# A minibinder against a DUF3168 domain-containing protein

The starting design is an 87-residue minibinder that lays its second strand along a strand of its target, a DUF3168 domain-containing protein from Hyphomicrobiales. Every structure and outcome here is a prediction, with no binding experiment behind it.

Target sequence: MTASPAWALQAALFAHLAAHADLMALLGGVHLHDDVPEEAAFPYVTLGDTETRDWSTQTRRGHEHRVTLHVWSRHKGRREVQAIIAALDDALDGAAPSLDGHVLVNLRTVFWHALRDTDGETYHGIVRLRAVTEPAA

Starting binder: MVMRMVMKIKDQNLLERVISVIDEFAEDENIEIGFADIDEGIYEVQVEGDTEEEAKREMENLLEELRRNGISPEELILGASVGPKNQ

This is the structural model for those sequences.
Amino acid sequence: MTASPAWALQAALFAHLAAHADLMALLGGVHLHDDVPEEAAFPYVTLGDTETRDWSTQTRRGHEHRVTLHVWSRHKGRREVQAIIAALDDALDGAAPSLDGHVLVNLRTVFWHALRDTDGETYHGIVRLRAVTEPAA
Amino acid sequence: MVMRMVMKIKDQNLLERVISVIDEFAEDENIEIGFADIDEGIYEVQVEGDTEEEAKREMENLLEELRRNGISPEELILGASVGPKNQ
Repeated sequence: MTASPAWALQAALFAHLAAHADLMALLGGVHLHDDVPEEAAFPYVTLGDTETRDWSTQTRRGHEHRVTLHVWSRHKGRREVQAIIAALDDALDGAAPSLDGHVLVNLRTVFWHALRDTDGETYHGIVRLRAVTEPAA
Repeated sequence: MVMRMVMKIKDQNLLERVISVIDEFAEDENIEIGFADIDEGIYEVQVEGDTEEEAKREMENLLEELRRNGISPEELILGASVGPKNQ
């Protein structure tokens, strides 16, 4: 059974980010999760929600995905969360990792924010990506 | 190129509305927009464009979208600039 386009995308993004040396150095190891652990070591990135919808062109069937990544930092000040956001953008914008059973046609960062959380100690960042996939020929 | 706009926003509800409008606009227009606090109640919006003119026009479009949502950006803006992404 061929993996769904959303599942294939999430698996590919996870593997792609985990192999990105600069990002892993900023995180202090593979601090990358697809589910939020209760006691995750800061800083860390989670692969959040993916919204997938039909995105067919005149000539090919496909899907559009809106992927949300979350960044969590407790460094004093905003430099760490912003550095991680920049590294995510560098790793992902325009990237074309291999997907099982699908082709990543386009991957682009469309929105990010970096804000201090209400606790005054945590910085929370979001990176939103737009991805288009098509079935492999 | 990045068009940057610095805004003063004291009200938490207004801040959440501004972020929501910007997020939806960026998705709808398929352009990269960033939003960050830079000091207490002071925020920076960054709109990317391939050229200075494109970045400025996309910022103008964002400001109009804020107005459509009942947010007067003229009352919030402290300053603006345009330059390369890594400045």

Binder Ile33, Phe35 and Asp37 form backbone hydrogen bonds with target Val110, Trp112 and Ala114. The binder's first helix rests on target Phe111 and makes salt bridges to target Arg66 and Arg128. Each trial alters the incumbent, the best design so far, and is compared with it.

## The paired strand and the helix beside it

What happens with I33F and G34Y together? These strand substitutions are expected to hurt badly, and neither is kept. Binder Ile33 pairs with the backbone of target Val110 and Trp112, while binder Gly34 grazes Trp112. The variant has no reliable bound structure. Added bulk may obstruct the pairing, but neither substitution can be blamed alone.

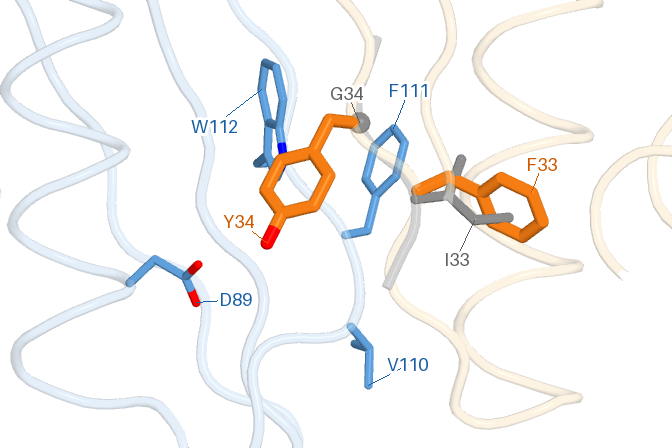
I33F and G34Y are overlaid on the earlier pose, with old side chains gray, new ones orange, and target Val110, Phe111 and Trp112 blue. Each close-up shows one of several predicted models, with close polar atoms joined by dashes; the text follows the consensus of the predictions, so the two can differ.

How does I19E fare in the helix? It is expected to hurt greatly and is dropped. Binder Ile19 lightly touches target Phe111, His113 and Leu115, whereas the variant cannot be placed with confidence. A charge is probably costly beside this largely nonpolar patch.

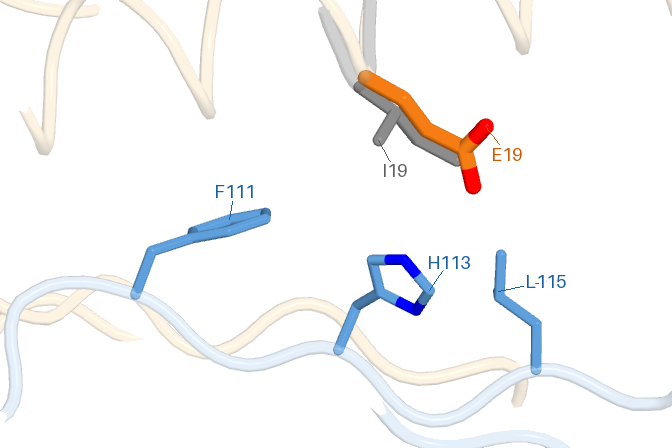
I19E is overlaid on the earlier pose near target Phe111, His113 and Leu115.

What does F35Y do in the strand? The added hydroxyl is expected to hurt severely, so the start remains the incumbent. Binder Phe35 lies against target Phe111 and Leu115, and no convincing complex emerges with tyrosine. The site may lack room for a longer, more polar side chain.

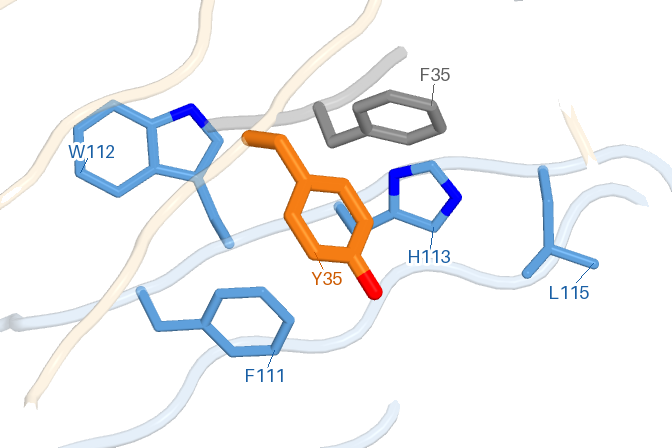
F35Y is shown with target Phe111, Trp112, His113 and Leu115.

And D37Q, farther along the strand? This substitution is expected to help, giving a new incumbent. Both residues pair with target Ala114, touch Leu115 and hydrogen-bond to the backbone of Arg116, so the contacts do not explain the gain. Aspartate's generally poor fit in strands may matter.

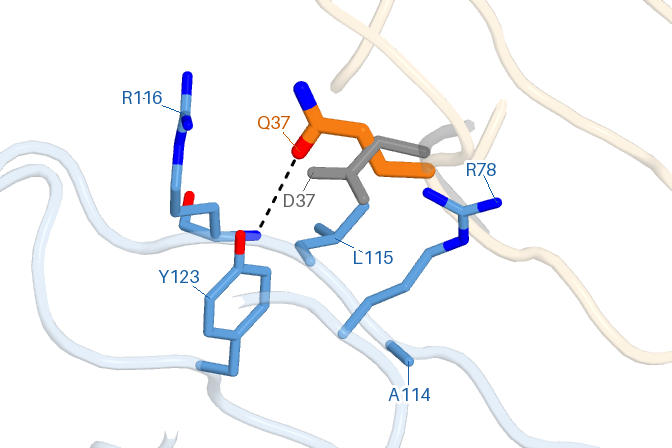
D37Q is shown with target Ala114, Leu115 and Arg116.

What comes of combining I19Y with Q37Y? The pair is expected to hurt badly and is set aside. In the incumbent, Ile19 rests on target Phe111 and Leu115, and Gln37 also meets that leucine. The variant's placement is uncertain. The rings may crowd this patch, though their effects cannot be separated.

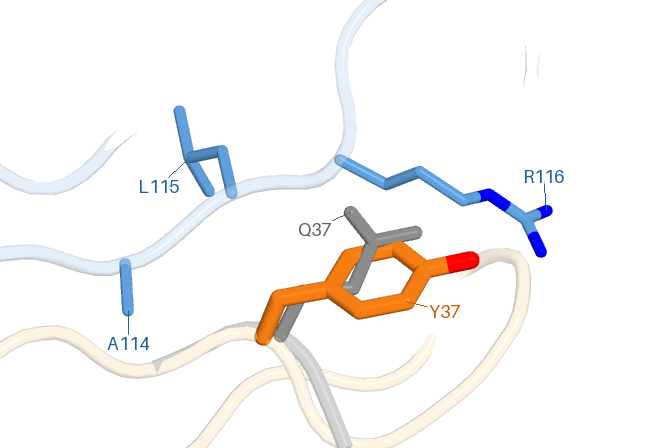
Q37Y is overlaid on the earlier pose near target Ala114, Leu115 and Arg116.

How does F35V compare? Valine is expected to help and is carried forward. Binder Val35 keeps the contact with target Phe111 and the backbone bonds to Trp112 and Ala114, but gives up the ring's contacts with His113 and Leu115. Given the tyrosine result, a compact, strand-favoring side chain may let the backbones meet more comfortably.

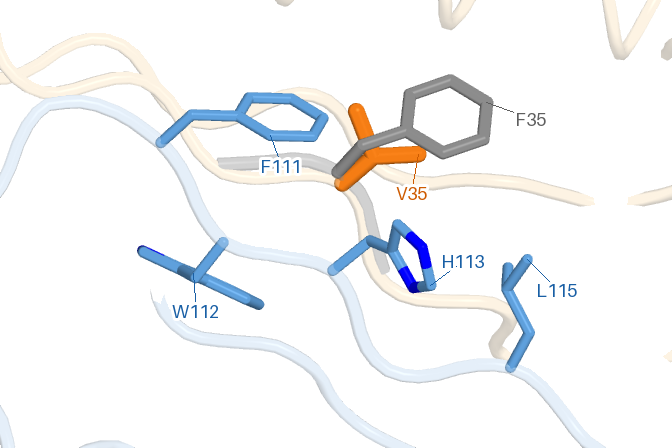
F35V appears beside target Phe111, Trp112, His113 and Leu115.

Does Q37E make a difference? Little change is expected, and binder Gln37 stays. Glutamate adds a salt bridge to target Arg116 and a backbone hydrogen bond to Arg78, but loses the packing against Leu115. Since it matches glutamine, charge alone seems not to have been aspartate's drawback.

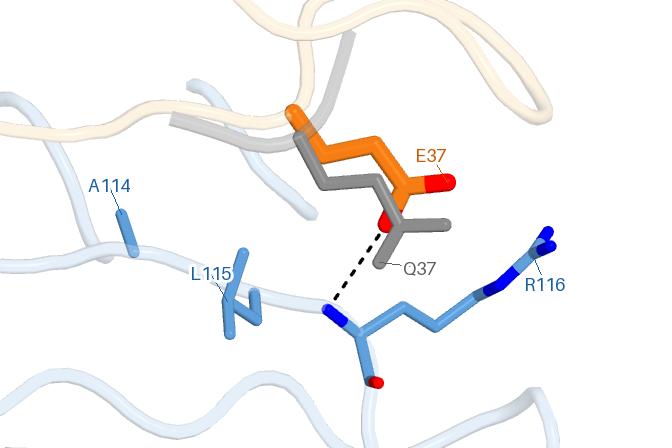
Q37E appears beside target Ala114, Leu115 and Arg116.

What about I22A in the helix with E32T in the strand? Together they are expected to help, and both enter the incumbent. Binder Ala22 only brushes target Phe111, where isoleucine packed against it. Binder Glu32 sat near the like charges of target Asp89 and Asp93; threonine removes that repulsion and hydrogen-bonds to the backbone of target Thr109. Binder Ile33 also gains contact with target Phe111. Charge relief is a plausible cause, but neither substitution is tested alone.

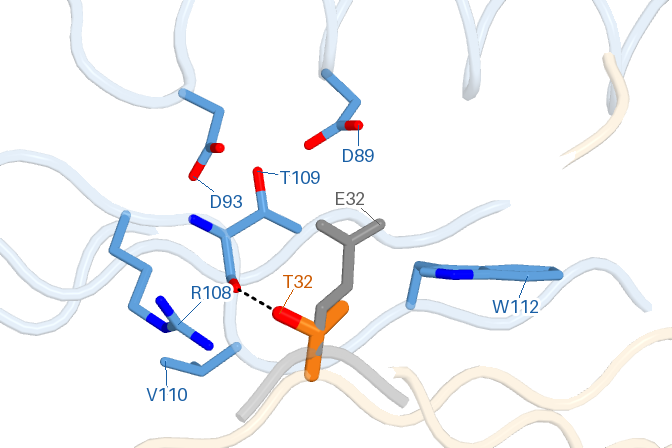
E32T is shown with target Asp89, Asp93, Arg108 and Thr109.

Where does Q37M lead? It is expected to neither help nor hurt, and is not kept. Methionine preserves the pairing with target Ala114 and contact with Leu115, while packing against Arg116 instead of bonding to its backbone. Glutamine's amide therefore seems dispensable.

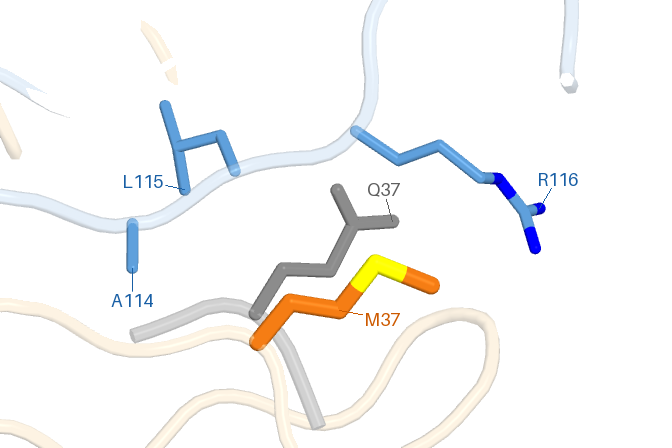
Q37M sits by target Ala114, Leu115 and Arg116.

Does A22S matter in the helix? No real effect is expected, so binder Ala22 remains. Alanine and serine both just graze target Phe111, which may leave a hydroxyl little to do.

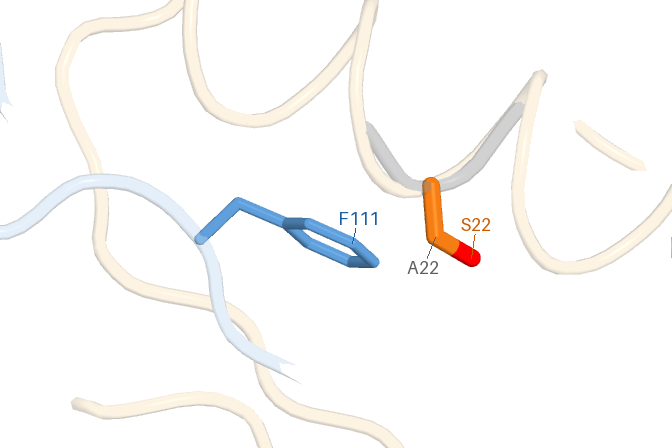
A22S sits by target Phe111.

What follows from A36D in the strand? Predicted binding holds level, and the incumbent stands. Like binder Ala36, aspartate lies against target Trp112, and it adds a salt bridge to target Arg78 and a hydrogen bond to Gln82. The cost of shedding water may offset these bonds.

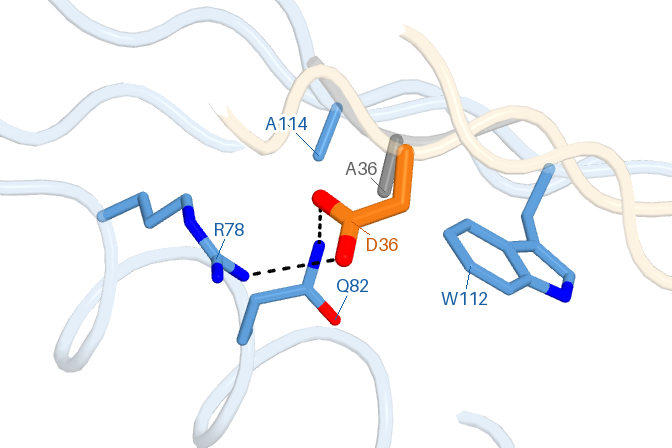
A36D is shown with target Arg78, Gln82 and Trp112.

How does Q37V perform? It is expected to make little difference and is passed over. Valine retains the pairing with target Ala114 and touches Leu115 and Tyr123, but loses the bond to Arg116. This fits a position that accepts varied side chains compatible with a strand.

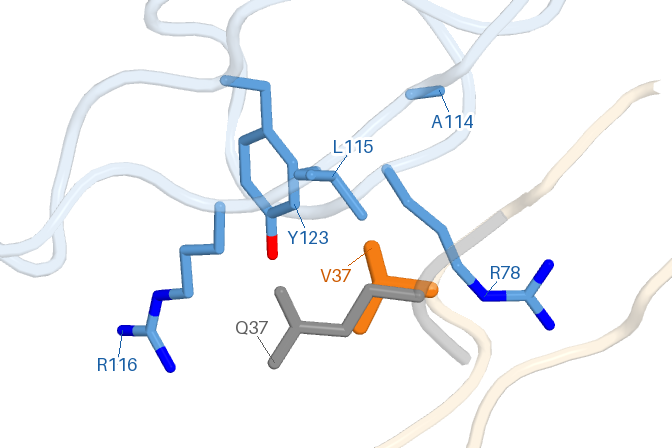
Q37V is shown with target Ala114, Leu115, Arg116 and Tyr123.

## The connecting loop and the strand's flanks

What do I31L in the loop and I38E in the strand do together? Binding is expected to stay much the same, and neither is retained. Binder residue 31 only skims target Arg108 and Val110 in either form. Binder Glu38 turns a faint contact with target Arg78 into packing and a salt bridge, without a net gain for the pair.

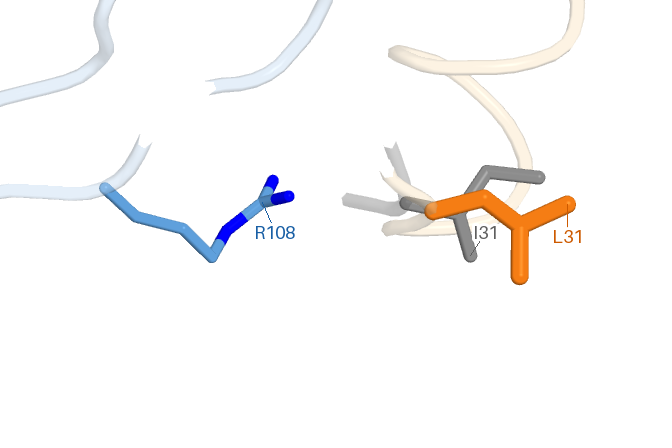
I31L appears beside target Arg108.

And N30D in that loop? Its expected effect is neutral, so binder Asn30 stays. Aspartate keeps the backbone hydrogen bond to target Arg108 and adds a salt bridge there. Meanwhile binder Asp23 loses its bridge to target Arg66, possibly cancelling the benefit.

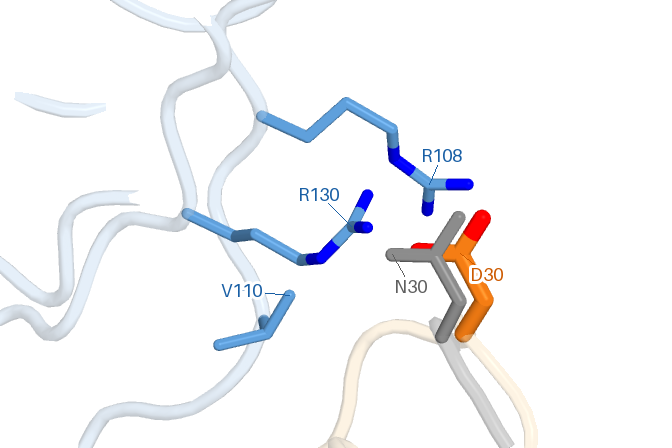
N30D appears beside target Arg108, Val110 and Arg130.

What does A36L bring to the strand? It is expected to neither help nor hurt, leaving the incumbent in place. Leucine reaches beyond target Trp112 to Arg78 and Gln82, while binder Asp23 again loses its bridge to target Arg66. With alanine, aspartate and leucine comparable, this position looks permissive.

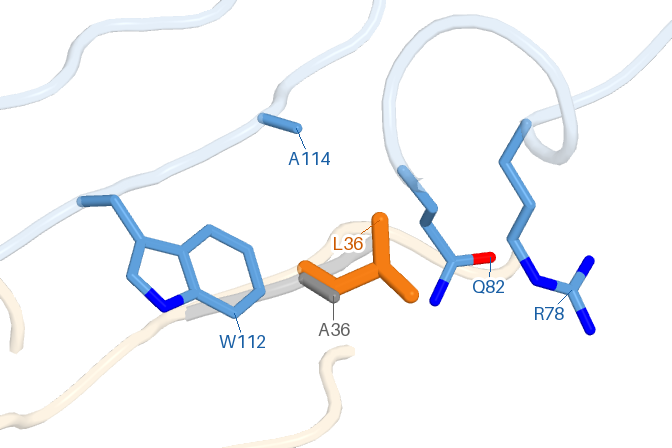
A36L sits by target Arg78, Gln82 and Trp112.

## The end of the first helix

How does E27D fare? Little change is expected, and it is not adopted. The shorter acid preserves binder Glu27's salt bridge to target Arg66, suggesting that either length serves.

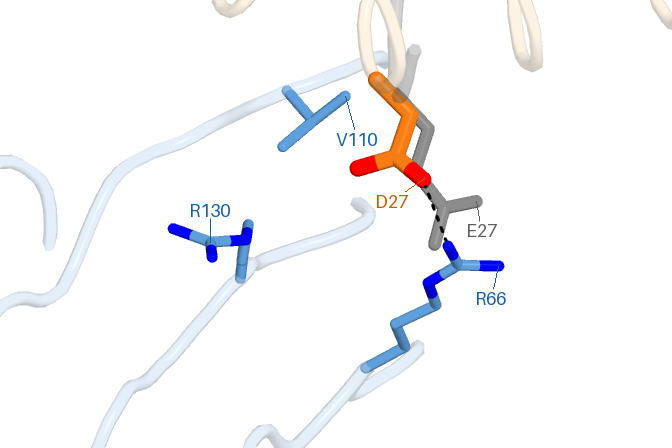
E27D is shown with target Arg66, Val110 and Arg130.

What about E27F? Phenylalanine is expected to help and joins the incumbent. The salt bridge gives way to packing against target Glu64, Arg66, Val110 and Arg130. Long charged side chains have nonpolar stems, and covering these along with the valine may be worth more than an exposed ion pair.

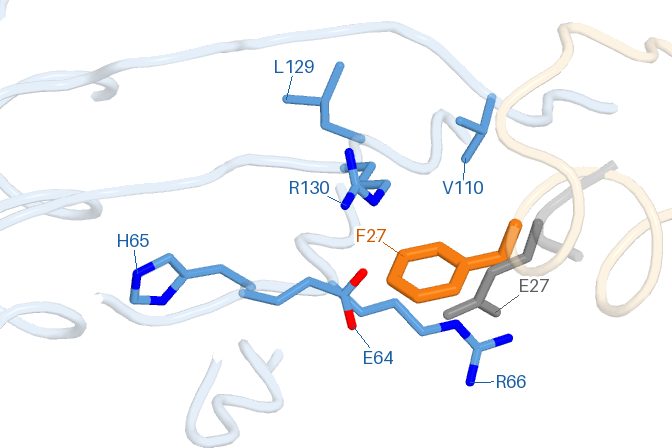
E27F is shown with target Glu64, Arg66, Val110 and Arg130.

What does A26G do next door? Predicted binding is about the same, so alanine stays. Glycine loosens binder Ala26's contact with target Val110, while binder Ala22 settles against target Phe111, perhaps in compensation.

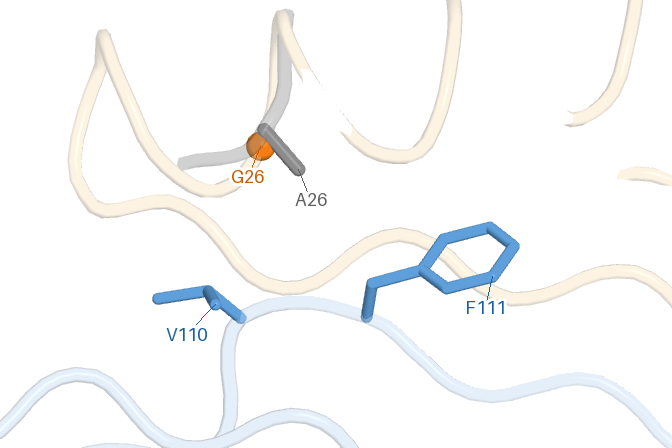
A26G sits by target Val110 and Phe111.

## The whole interface

The best design overall carries I22A, E27F, E32T, F35V and D37Q, which together are expected to help greatly relative to the start.

Final binder: MVMRMVMKIKDQNLLERVISVADEFAFDENITIGVAQIDEGIYEVQVEGDTEEEAKREMENLLEELRRNGISPEELILGASVGPKNQ

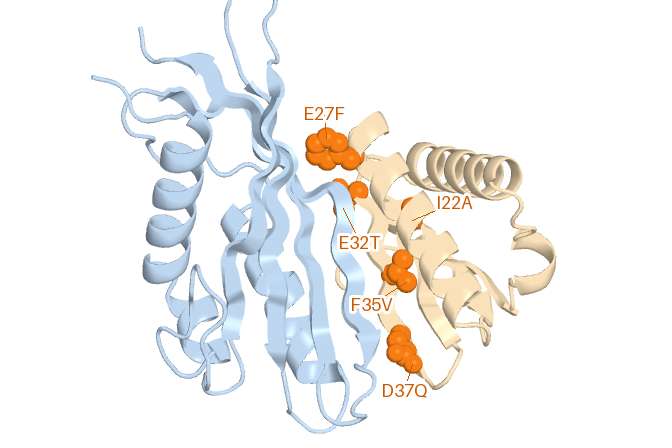
The final complex shows the target in pale blue and the binder in pale orange, with side chains that differ from the start as orange spheres.

The predictions favor a binder whose residues 33, 35 and 37 pair with the backbone of target Val110, Trp112 and Ala114. Compact valine suits binder position 35, while glutamine, glutamate, methionine and valine serve similarly at 37. Uncharged threonine at 32, near the target's acidic residues, is favored in combination with a small residue at 22.

On the binder's helix, they favor nonpolar Ile19 against target Phe111 and an aromatic ring at 27 across target Arg66, Val110 and Arg130. Extra salt bridges from binder positions 30, 36, 37 or 38 bring no clear predicted gain. The binder changes to avoid are glutamate at 19, tyrosine at 35, and aromatic pairs at 33 and 34 or at 19 and 37.